# Side-chain swaps in a minibinder against lumazine synthase

The target was 6,7-dimethyl-8-ribityllumazine synthase from a Dehalococcoidia bacterium.

Target sequence: MTEIAPDSNGEGLRVCIVVAEWNAFVTHKLLEGAKSGLRENGVQSDDITIAWVPGSFEVPAATRWSAESGRFDAVIALGTVIKGETDHYEHIASQAAAGIMETSQATGVPVVFGVLTCETPEQALDRAGGTQGNKGEEAATAAIQMARLRQRLA

Starting binder sequence: GKHFSESDVIRVLKEIDPSLEDFLKMIKENDPEAYDYLMDEMEALNEEYLRKAAQELREFYRYVKKNGSTAKKAIYVAKAIVEFYSKLQQ

All structures, and every verdict on whether a swap strengthened, weakened or preserved binding, were computed rather than measured.

## 1. F60V

Carrying F60V, the binder was predicted to bind less well than its parent, the starting design. F60, on binder helix 4, had rested against target P121. Valine probably lacked the reach, although the variant could not be placed reliably enough to tell. F60 stayed.

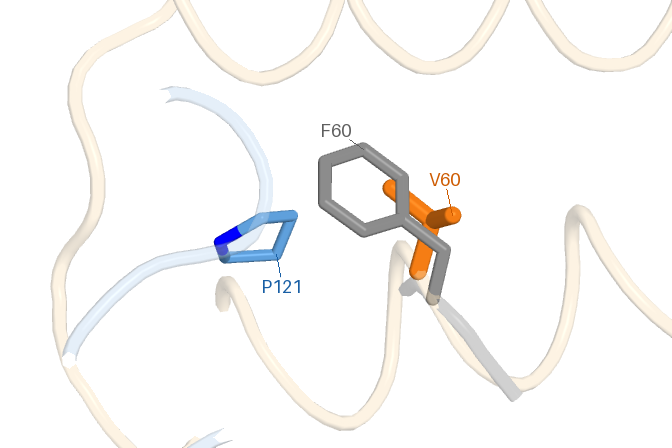
F60V beside target P121, overlaid on the parent's pose, with the old side chain gray, the new one orange and target residues blue. Throughout, dashed lines are the polar contacts of just the one model drawn; the text counts only contacts that most of the models share.

## 2. Y76L and A80V

When Y76L and A80V were introduced into helix 5, predicted binding was essentially unchanged. Leucine gave up the tyrosine's packing against target E122 and L125 and its hydrogen bond to D126, while V80 still met L125. The binder shifted, bringing its E56 against target A24 and H28, which may have offset the losses. Neither swap was kept.

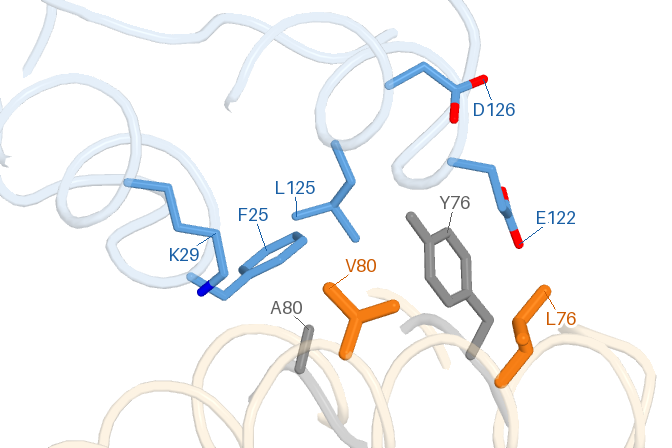
Y76L and A80V with target F25, K29, E122, L125 and D126.

## 3. Y63W

What Y63W did was boost predicted binding. On helix 4, tyrosine had lain against target G84 and P121 and hydrogen-bonded to the E119 backbone. Tryptophan kept that packing, added target I82 and T120, and bonded to the K83 backbone instead. Its larger ring apparently bridged these loops better, and the variant became the parent.

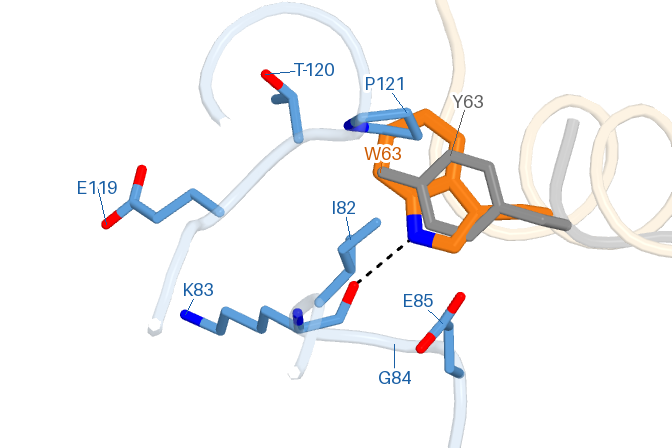
Y63W among target I82 to E85 and E119 to P121.

## 4. F60V and K73H

Put simply, F60V with K73H made the modelled binder hold less tightly. Position 60 traded target P121 for F25 as the pose moved. On helix 5, K73 had formed a salt bridge with target E122, which the shorter, mostly neutral histidine only grazed. Either swap could have hurt, and both were dropped.

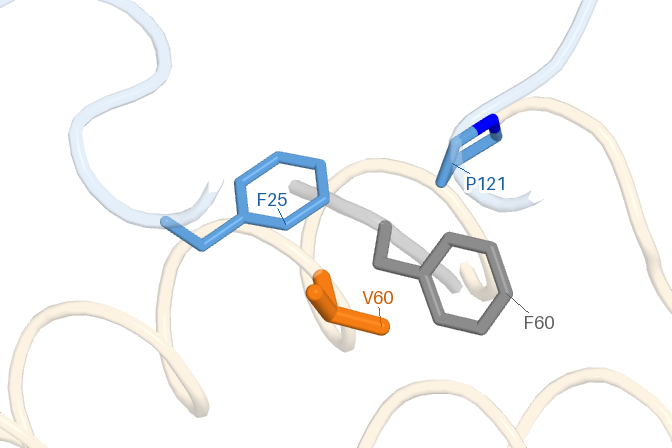
F60V with target F25 and P121.

## 5. E59N, I81L and K87E

If tested, the combination of E59N, I81L and K87E would be expected to come out ahead of the parent. Leucine, like isoleucine, met target F25 from helix 5, while binder E56 lost that contact. Positions 59 and 87 had no lasting contact before or after. The contacts did not explain the gain, and all three swaps went forward.

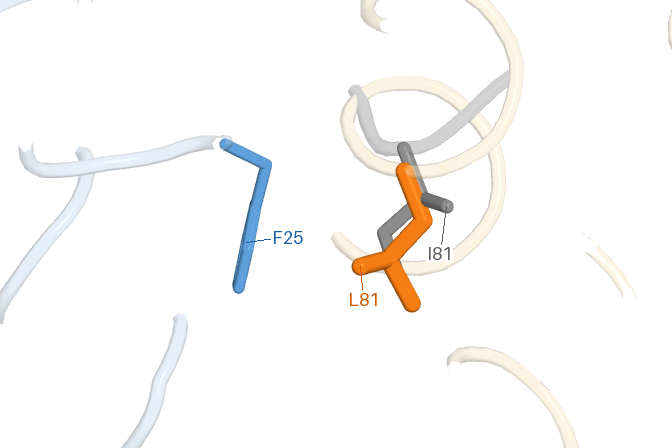
I81L beside target F25.

## 6. W63S

The effect of W63S was to lower predicted affinity sharply. Serine retained neither the tryptophan's packing across the target loops nor its bond to the K83 backbone, and binder K73 lost its salt bridge to target E122. So small a side chain presumably left the site vacant. W63 stayed.

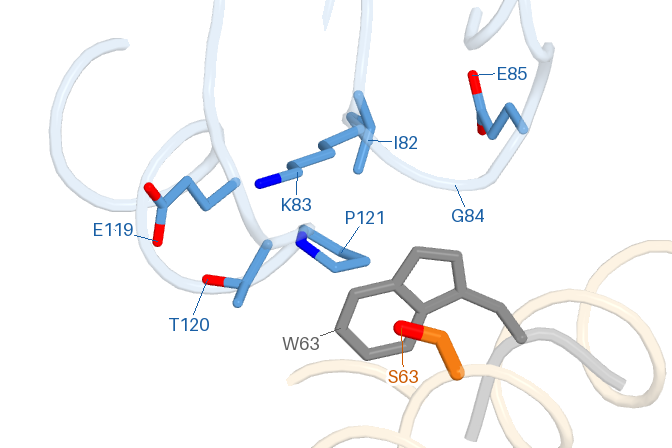
W63S among target I82 to E85 and E119 to P121.

## 7. W63Q

Carrying W63Q, the binder was impaired in computed binding relative to the parent. Glutamine merely brushed target G84, and the salt bridge to target E122 again disappeared. A flexible hydrogen-bond donor seemed a poor substitute for a broad ring, and the parent stood.

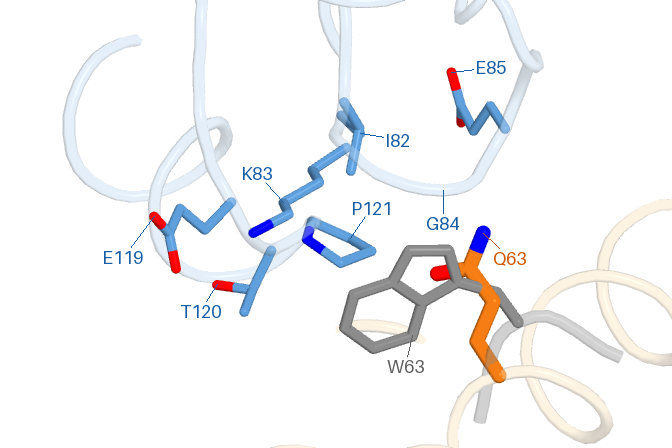
W63Q with target I82, K83, G84, T120 and P121.

## 8. N67L, K73H and E87R

When N67L, K73H and E87R entered the parent, predicted binding was greatly weakened. N67 had grazed target G84, K73 had paired with target E122, and E87 had lacked a steady partner. The variant gave no trustworthy pose from which to assign blame, and it was discarded.

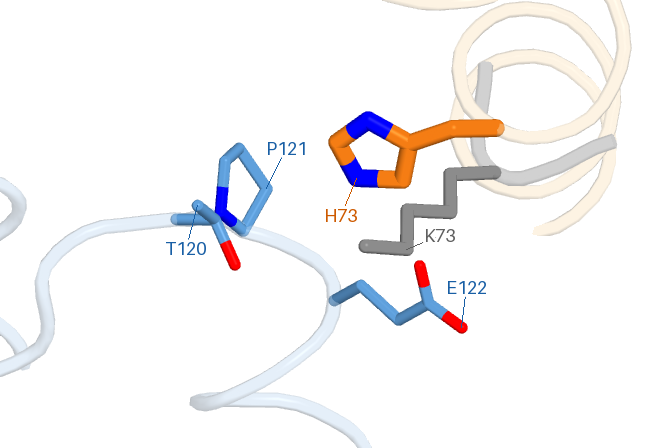
K73H near target T120, P121 and E122.

## 9. F84N

What F84N did was strengthen computed binding. On helix 5, phenylalanine had covered target A24, F25 and H28; asparagine stayed against F25 and H28 and hydrogen-bonded to the latter. Binder E56 gained bonds to the backbone of target A24 and F25, although Y76 lost its bond to target D126. Removing the bulky ring may have let E56 settle in. The swap was kept.

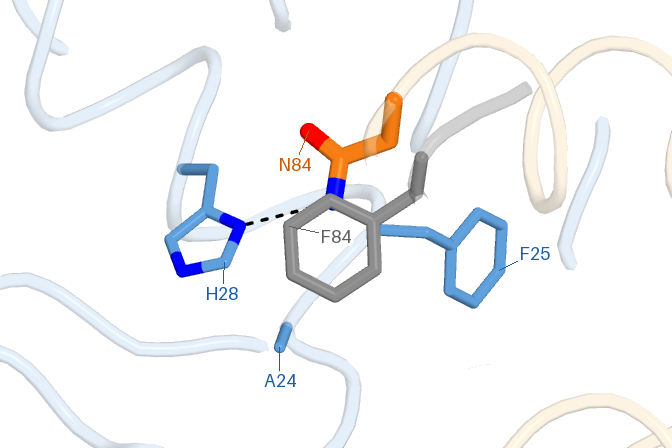
F84N beside target A24, F25 and H28.

## 10. V77H

In short, V77H made the binder stick far less tightly in the prediction. Valine, on helix 5, had nestled among target F25, P121 and E122. Histidine was probably too large or polar for this niche, though no dependable pose emerged to show it. V77 stayed.

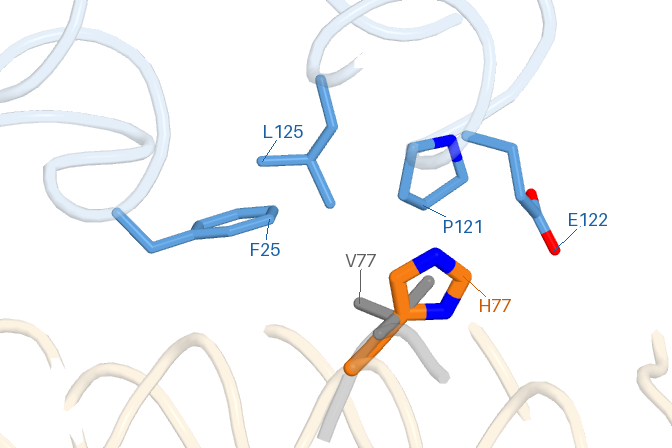
V77H with target F25, P121, E122 and L125.

## 11. V77W

If tested, V77W would be expected to fall far behind the parent. Tryptophan still met target P121 and E122 but lost F25, and binder K73 and Y76 both came away from E122. Together with the histidine result, this suggested that bulk here pried the interface open. The parent was retained.

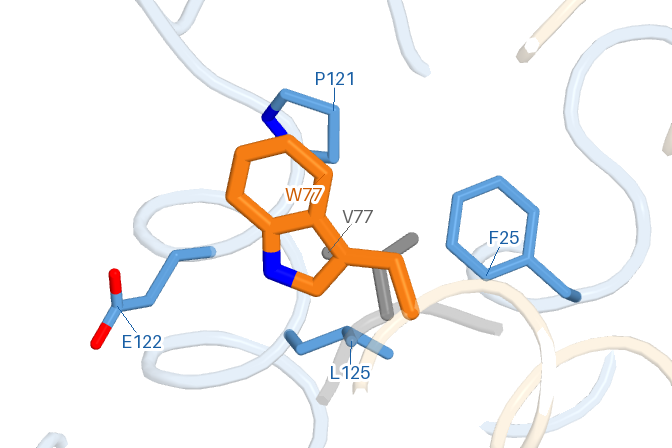
V77W among target F25, P121, E122 and L125.

## 12. F60H and L81M

The joint effect of F60H and L81M was to raise predicted affinity. Histidine only skimmed target P121, where phenylalanine had packed, and methionine took over leucine's contact with target F25. Binder N84 lost its hydrogen bond to target H28. Flexible methionine may have fitted the aromatic ring better, but neither swap was tried alone. Both were adopted.

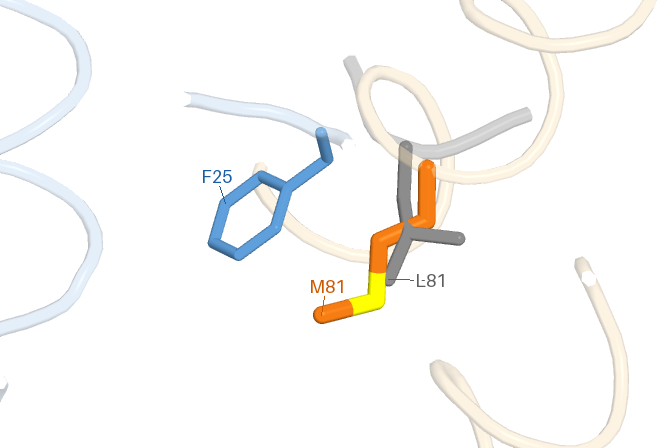
L81M beside target F25.

## 13. R11K, R58K and N84L

Carrying R11K, R58K and N84L, the binder roughly matched the parent in predicted binding. Positions 11 and 58 made no steady contact either way. L84 kept target H28 and exchanged F25 for A24, suggesting that a polar side chain was not essential there. The parent stood.

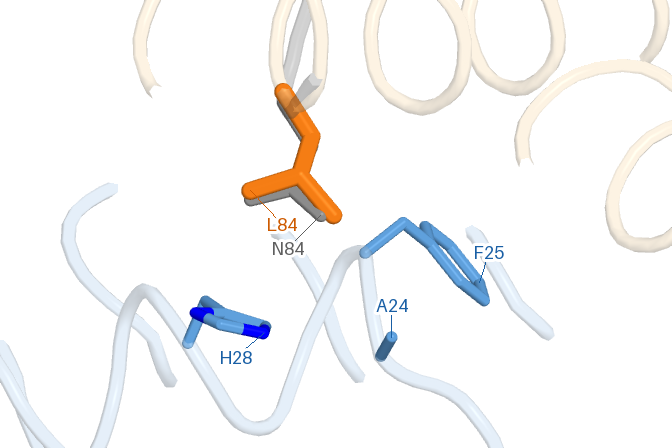
N84L with target A24, F25 and H28.

## 14. E56Y and L88Y

When E56Y and L88Y were introduced, modelled binding weakened severely. On helix 4, tyrosine kept the glutamate's hydrogen bond to the target backbone at A24 but lost the one at F25. Y88 met target H28 as leucine had. Farther off, binder W63 lost target E85, and binder K66 lost its bond to target G84. The added bulk may have disturbed the fit, and neither swap was kept.

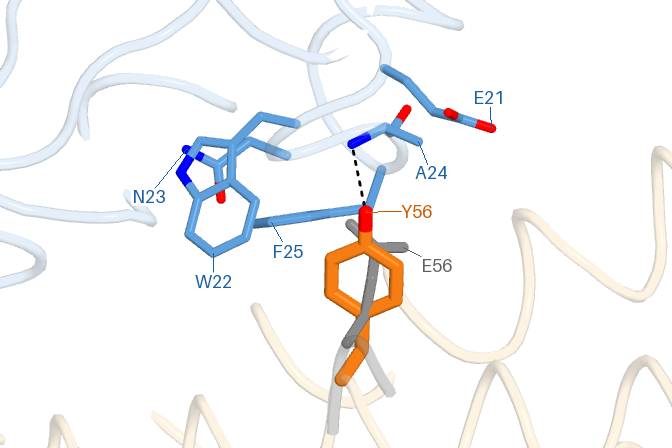
E56Y alongside target E21 to F25.

## 15. N67Y, A80R and M81S

What N67Y, A80R and M81S did together was reduce predicted binding drastically. In the parent, these positions had met target G84 (lightly), L125 and F25, respectively. Arginine may have crowded L125 and serine left F25 uncovered, but without a reliable pose this remained conjecture. All three were dropped.

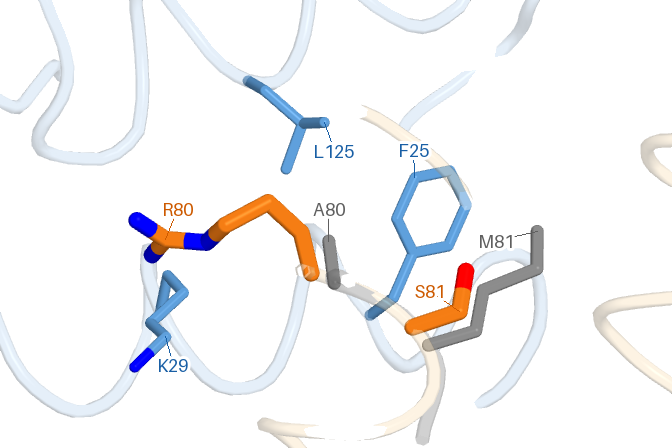
A80R and M81S with target F25, K29 and L125.

## 16. H60L and M81I

Put simply, H60L with M81I left the predicted grip about as tight as before. Leucine grazed target P121 as histidine had, and isoleucine preserved the packing against target F25. Binder K66 gained a salt bridge to target D87, and N84 regained its bond to target H28, without net benefit. The parent was retained.

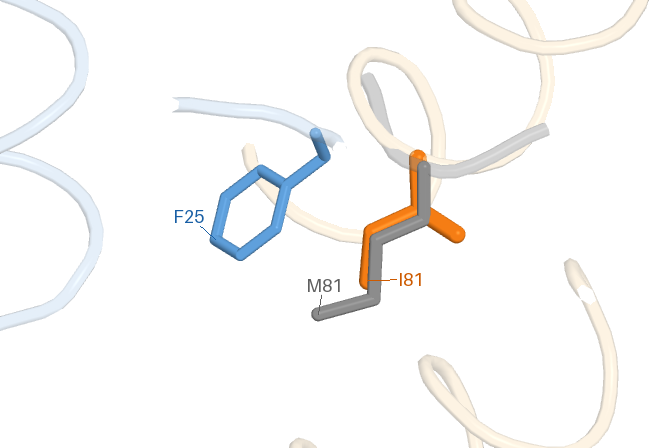
M81I beside target F25.

## 17. N59Q and N67L

If tested, N59Q with N67L would be expected to trail the parent by a wide margin. On helix 4, Q59 packed against target W22, which asparagine had only brushed, while L67 lost a faint contact with target G84. These small changes did not explain so large a drop, although N67L had also featured in step 8. Both swaps were rejected.

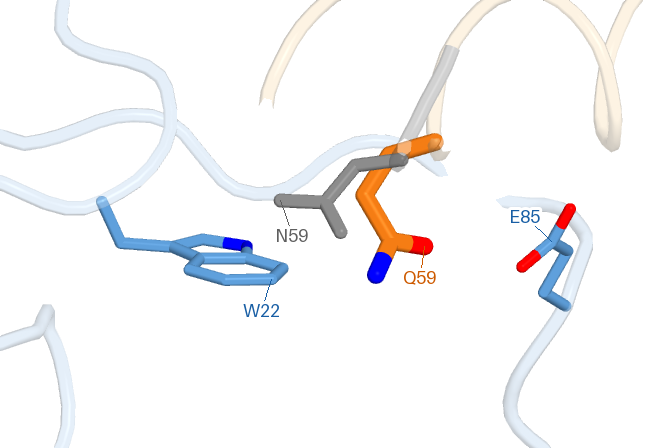
N59Q near target W22 and E85.

## The resulting design and the target's preferences

The best design came from step 12. It carried E59N, F60H, Y63W, I81M, F84N and K87E relative to the start, and was predicted to bind far better, with a confidently modelled interface.

Final binder sequence: GKHFSESDVIRVLKEIDPSLEDFLKMIKENDPEAYDYLMDEMEALNEEYLRKAAQELRNHYRWVKKNGSTAKKAIYVAKAMVENYSELQQ

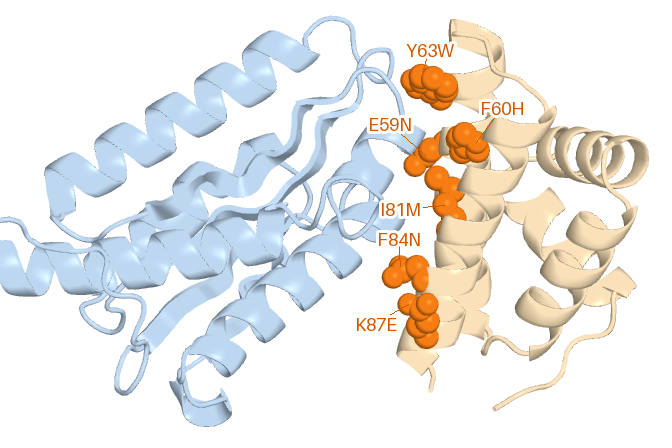
The final complex, with the target pale blue, the binder pale orange and side chains that differ from the start as orange spheres.

On binder helix 4, the predictions favored tryptophan at 63, spanning the target loops around G84 and P121, and glutamate at 56, bonding to the backbone of target A24 and F25. Binder K66 added a bond to the target G84 backbone. Position 60 accommodated phenylalanine, histidine or leucine, whereas both valine variants fell behind.

On helix 5, they favored compact valine at 77 and a hydrophobic residue at 81, both against target F25, with asparagine or leucine at 84 beside target H28. K73, Y76, A80 and L88 completed the interface across target E122, L125 and H28.

The predictions argued most clearly against losing the ring at 63 or adding bulk at 77. Combinations that replaced binder E56, N67 or K73, or put arginine at 80 with serine at 81, also fared poorly, though those swaps were never isolated.